# Fitting a helical minibinder to the charged surface of HigA

A charged protein surface poses an awkward problem. Water already suits its side chains well, so a binder that covers them has to offer something in return. This site on the killer suppression protein HigA, from a bacterium of the FCB group, mixes both signs: lysines in and beside a helix, glutamates on strands, and loops where charged and nonpolar residues sit side by side.

The target sequence: MKITYKNKKLEKSLTDDKELIKTYGELAKKIKQRVKELTEADSLLVISQLPALRLHPYKGNRIGEWSIDIKENWRIIFEIAQDPIPKQDGGGVNLLLITAIEVVSVEDPH

The starting design, a 72-residue minibinder: MSEKARELAAGIAELKQIKRALKARIKVLDDEYEAAGEEDKDRIEGQIEATDMTRRAVFRGIVILRDALDAQ

Every structure and binding effect described here was predicted by computation, and none was measured. At each step, a script made one or two replacements in the working design, meaning the best design up to that point.

## 1. D30H/R66Q

The first step combined D30H in the binder's first helix with R66Q in its second, and the predicted effect was strongly negative. D30 had rested against target N7 and K8, with a hydrogen bond to the K8 backbone, while R66 had formed a salt bridge with target D83. The variant could not be placed reliably on HigA. Losing either interaction might have been responsible, and the starting design was retained.

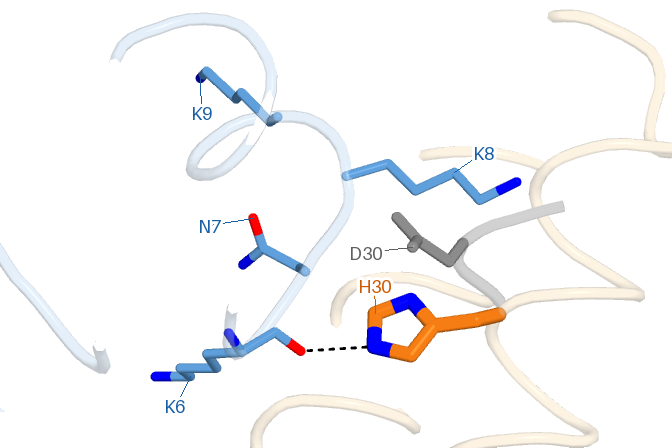
D30H beside target K6, N7, K8 and K9, with the old side chain in gray, the new one in orange and target residues in blue. In every panel, a dashed line is a polar contact in that particular model; the discussion ignores those that don't recur across predictions.

## 2. R56K/R60S

With R56K/R60S in the second helix, the variant scored below the working design. Lysine at 56 kept the salt bridge to target E65 and avoided arginine's close approach to the positive target R62. At 60, arginine had lain along the target loop from N61 to I63 and hydrogen-bonded to the N61 backbone, whereas serine offered only a hydrogen bond to the I63 backbone. Binder R66 also lost its bridge to target D83. Reduced coverage of the loop is a plausible cause, though the replacements were not separated.

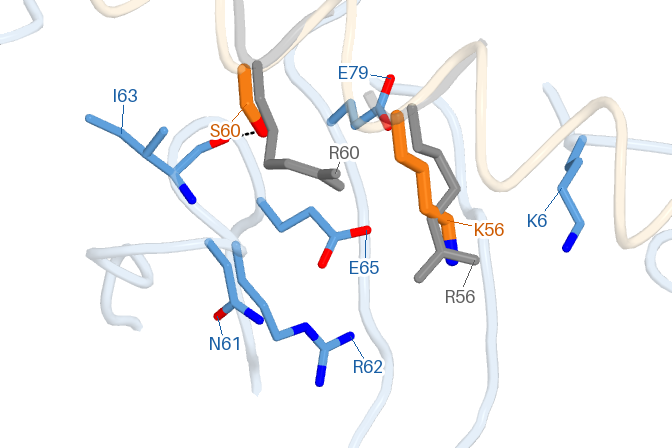
R56K/R60S with target N61, R62, I63 and E65.

## 3. V63Y/D67Y

Putting two tyrosines into the second helix, V63Y/D67Y, was computed to be highly unfavorable. Binder V63 had touched target I63, and tyrosine extended that contact to G64 and I85. Binder D67 had only grazed the target, and Y67 found no lasting partner. Meanwhile, binder I64 lost target I63, and binder D70 lost its salt bridge to target K87. The added bulk may have gained contacts at its neighbors' expense.

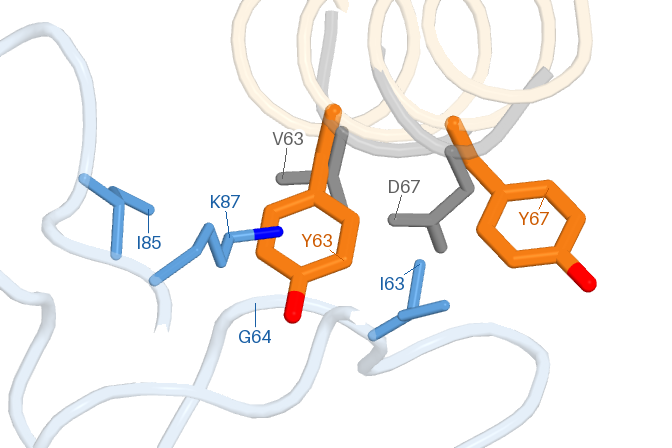
V63Y/D67Y near target I63, G64, I85 and K87.

## 4. E34K

E34K, a charge reversal in the first helix, made the design less likely to bind, by the model. Glutamate had leaned on target K8 and paired with target K12, while lysine held no stable contact. A positive side chain has little to offer this lysine-rich helix, which probably explains the preference for the acid.

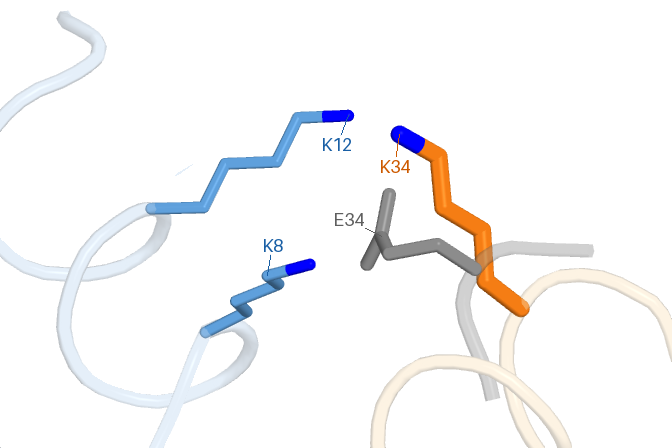
E34K opposite target K8 and K12.

## 5. K23A

The predicted effect of K23A, also in the first helix, was negative. Lysine had made a salt bridge with E102 on a target strand, and alanine, short and uncharged, had no equivalent. Since nothing else was replaced, that bridge appears to have been useful.

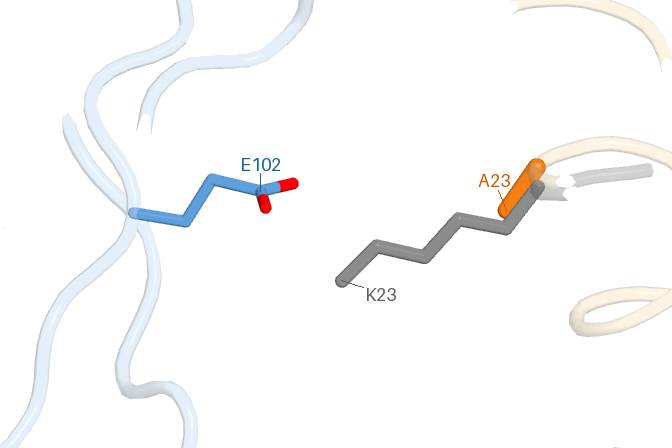
K23A and target E102.

## 6. K19R/D70L

K19R/D70L, one replacement in each helix, scored above the working design. K19 had lacked a regular partner, but arginine reached target E79 and formed a salt bridge. Near the binder's C-terminus, leucine gave up D70's bridge to target K87 and only brushed that residue. Either replacement could have supplied the gain, and both were carried forward.

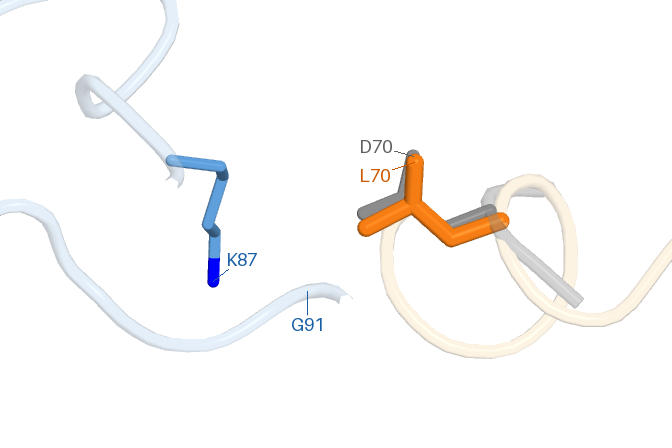
D70L near target K87 and G91.

## 7. R56Y

In the new working design, R56Y was computed to be unfavorable. Arginine on the second helix had paired with target E65, despite lying near target R62. Tyrosine lay against E65 and hydrogen-bonded to the backbone of target R62 and I63. Elsewhere, binder R19 lost its bridge to target E79, and binder R60 lost contact with target R62. The new hydrogen bonds apparently did not make up for these losses.

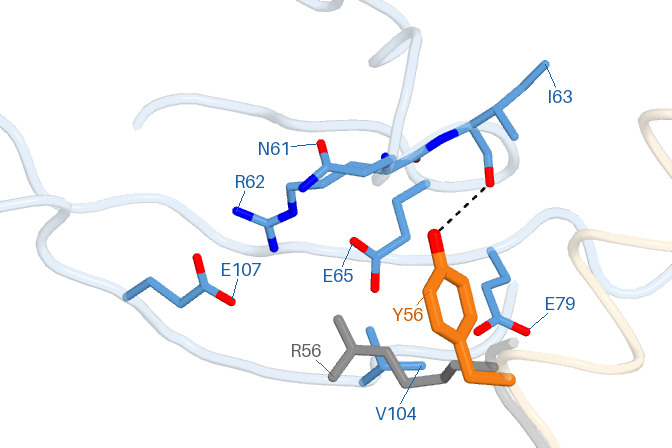
R56Y among target R62, I63, E65 and E79.

## 8. R19H/R20A

For R19H/R20A, at adjacent positions in the first helix, the predicted effect was positive. Histidine gave up the salt bridge to target E79, and position 20 had no consistent target contact before or after. The contacts do not explain the gain, although they suggest that the bridge acquired in step 6 was dispensable. Both replacements joined the working design.

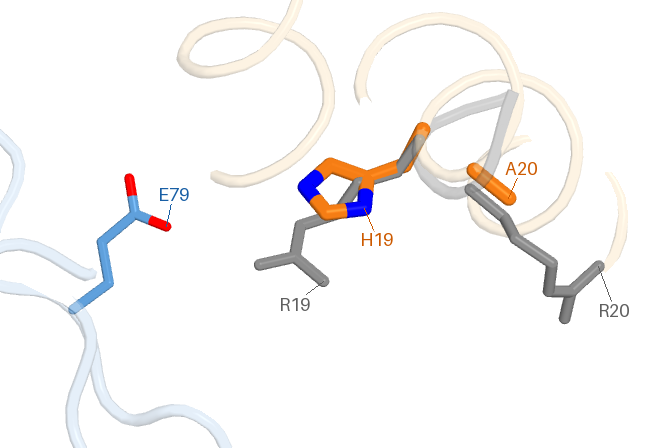
R19H/R20A with target E79.

## 9. D30N/E34F

D30N/E34F removed two acids from the first helix and scored far below the working design. D30 had engaged target N7 and K8, and E34 had engaged K8 and K12. No trustworthy arrangement of the complex emerged without them. Asparagine is close to aspartate in shape but neutral, and phenylalanine cannot form a salt bridge, so lost charge complementarity is a reasonable guess for the pair.

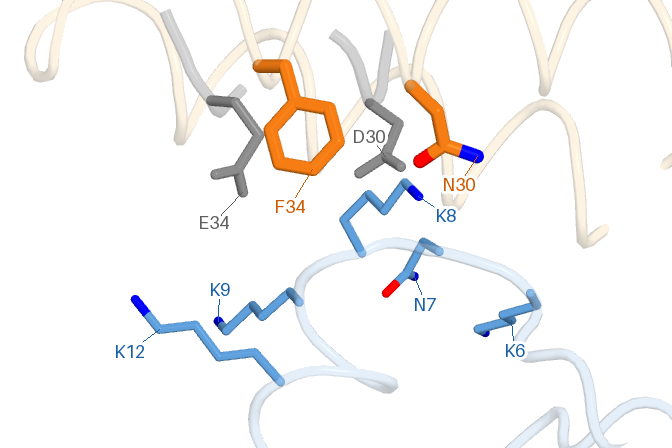
D30N/E34F facing target N7, K8, K9 and K12.

## 10. D30R/R60L

By the model, D30R/R60L left the design much less likely to bind. Arginine put a long, positive side chain where D30 had met the backbone of target K8. Leucine removed the polar group of R60, which had hydrogen-bonded to target N61. The binder's position was too uncertain to read new contacts. Every variant lacking D30 fared very poorly, but each carried a second replacement, so its importance remains an inference.

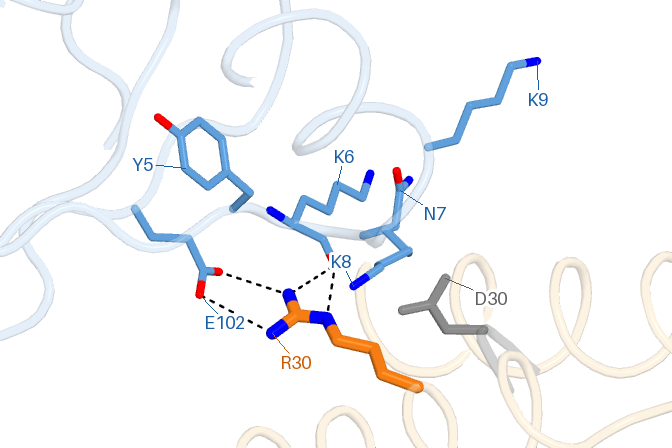
D30R beside target K6, N7, K8 and K9.

## 11. V63R

V63R alone had a strongly negative predicted effect. Like valine, arginine touched target I63, but it also brought a positive charge close to target K87. Binder Y33, I64 and R66 lost their respective contacts with target K9, I63 and P84. Together with step 3, this suggests that a large side chain here disturbs how the second helix sits.

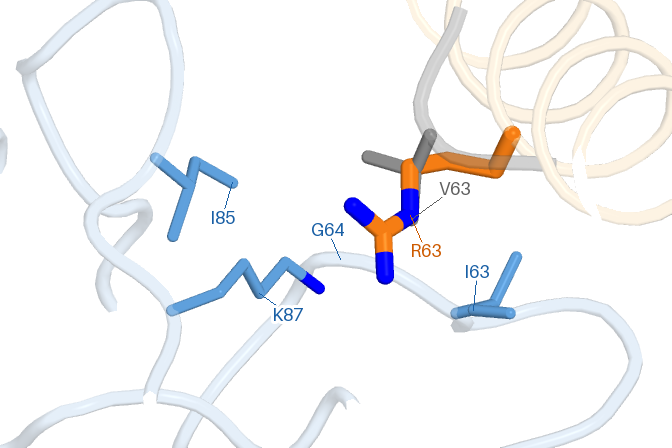
V63R with target I63, G64, I85 and K87.

## 12. R55E/I64K

The second-helix pair R55E/I64K was computed to be very unfavorable. R55 had formed a salt bridge with target E79, and I64 had made a nonpolar contact with target I63. The model found no dependable placement for the variant. Setting an acid opposite an acid could have caused this, as could putting a charge against an isoleucine.

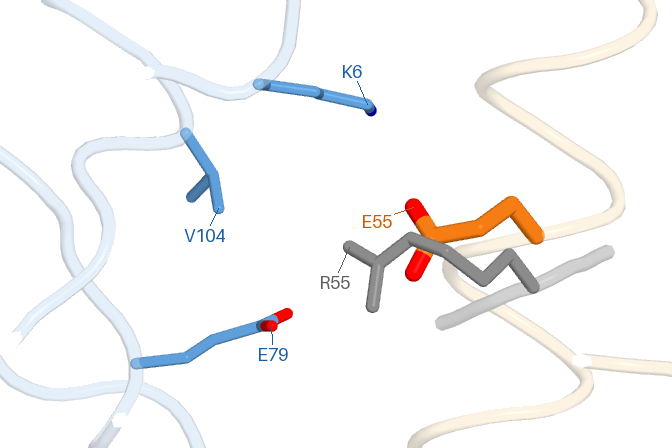
R55E near target K6, E79 and V104.

## 13. K16E

After K16E in the first helix, the variant scored far below the working design. Lysine had paired with D83 in a target loop, and glutamate left two negative charges close together. Turning an attraction into a repulsion probably accounts for the size of the drop.

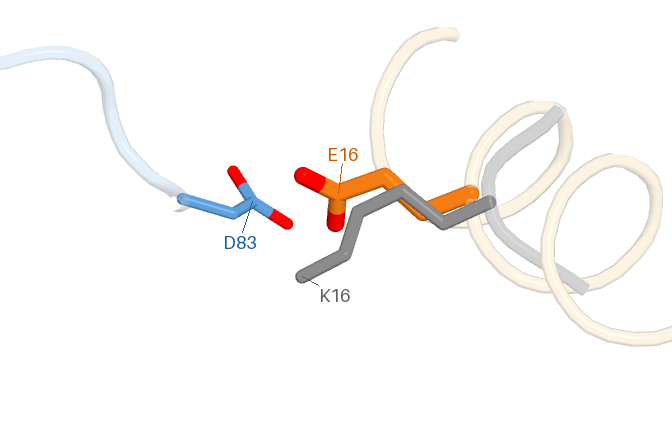
K16E opposite target D83.

## 14. D52E/F59Y

D52E/F59Y made two chemically conservative changes in the second helix, and the predicted effect was sharply negative. The longer acid still touched target K6 but lost the salt bridge to it. Tyrosine kept phenylalanine's contacts with target G64 and E79 and added a hydrogen bond to the I80 backbone.

Other contacts shifted too. Binder I48 and V63 gained target N7 and G64, respectively, while Y33 lost target K9, R60 no longer lay against target N61, and R56 came near the positive target K6. The interface may have shifted to accommodate the extra atoms, though neither replacement can be singled out.

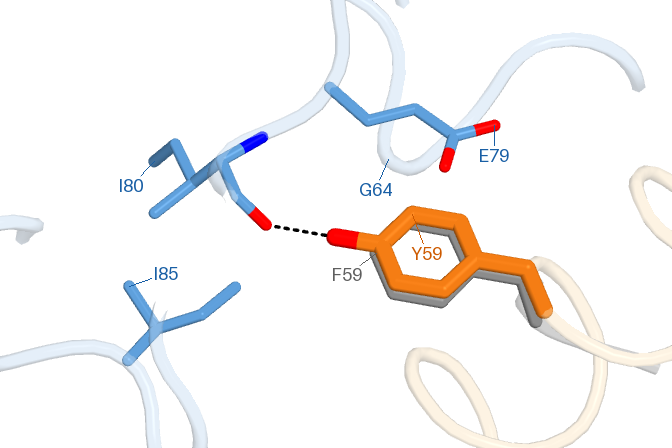
F59Y against target G64, E79, I80 and I85.

## 15. V63T

The model judged V63T less likely to bind than the working design. Threonine has nearly valine's shape and kept the contact with target I63, although binder R66 lost its contact with target P84. Size is an unlikely explanation this time. A hydroxyl probably suits this nonpolar spot less well than the methyl it replaced.

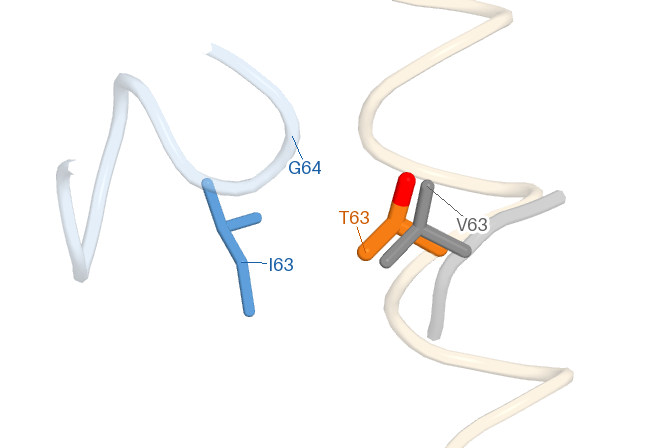
V63T next to target I63 and G64.

## 16. E45D

E45D shortened an acid in the second helix and was computed to be favorable. Both glutamate and aspartate lay against target K9 and formed a salt bridge with it, so the contacts leave the gain unexplained. Aspartate may give up less flexibility in making the same bridge. It was carried forward.

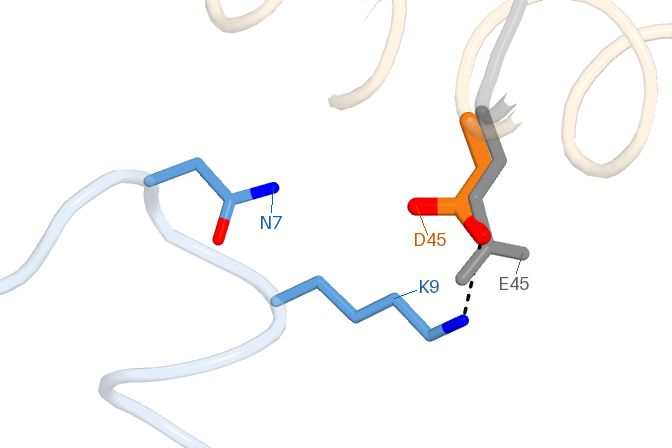
E45D with target N7 and K9.

## 17. F59K

F59K, in the second helix, scored below the working design. Phenylalanine had covered target G64 and E79, and lysine traded that packing for a salt bridge to E79. Glycine leaves room for a ring to approach the backbone, and that fit was apparently worth more than another partner for an acid already paired with binder R55.

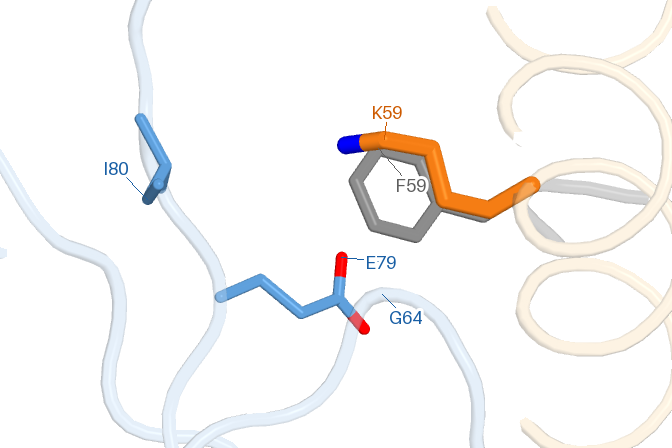
F59K beside target G64, E79 and I80.

## The resulting design

The best design overall came from step 16 and scored far above the start, with a confidently predicted interface. It carried K19H/R20A/E45D/D70L, with position 19 having passed through arginine. In its modelled complex, binder L70 rested against target K87, and binder D67 supplied the salt bridge to that lysine.

The final sequence: MSEKARELAAGIAELKQIHAALKARIKVLDDEYEAAGEEDKDRIDGQIEATDMTRRAVFRGIVILRDALLAQ

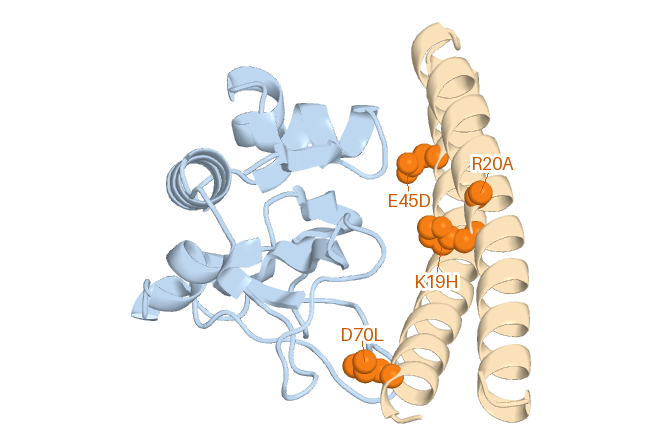
The whole final complex, with the target in pale blue, the binder in pale orange and side chains that differ from the start as orange spheres.

## What HigA wants from a binder

The predictions favored matching charge patch by patch. Facing target K6, K8, K9 and K12, they favored acids at binder positions 30, 34, 45 and 52, with aspartate preferred at 45. The evidence for D30 and D52 came only from paired replacements. Facing target D83, E102 and E65, single replacements supported keeping the positive binder residues K16, K23 and R56. Binder R55 and R66 fitted the same pattern with less direct support.

Around target I63 and G64, the predictions favored close packing: phenylalanine at binder 59 and a small, nonpolar valine at 63, probably helped by R60 and I64. They argued against bulky or polar side chains at 63, against reversing the charge in an established salt bridge, and against giving up existing packing for an extra polar contact.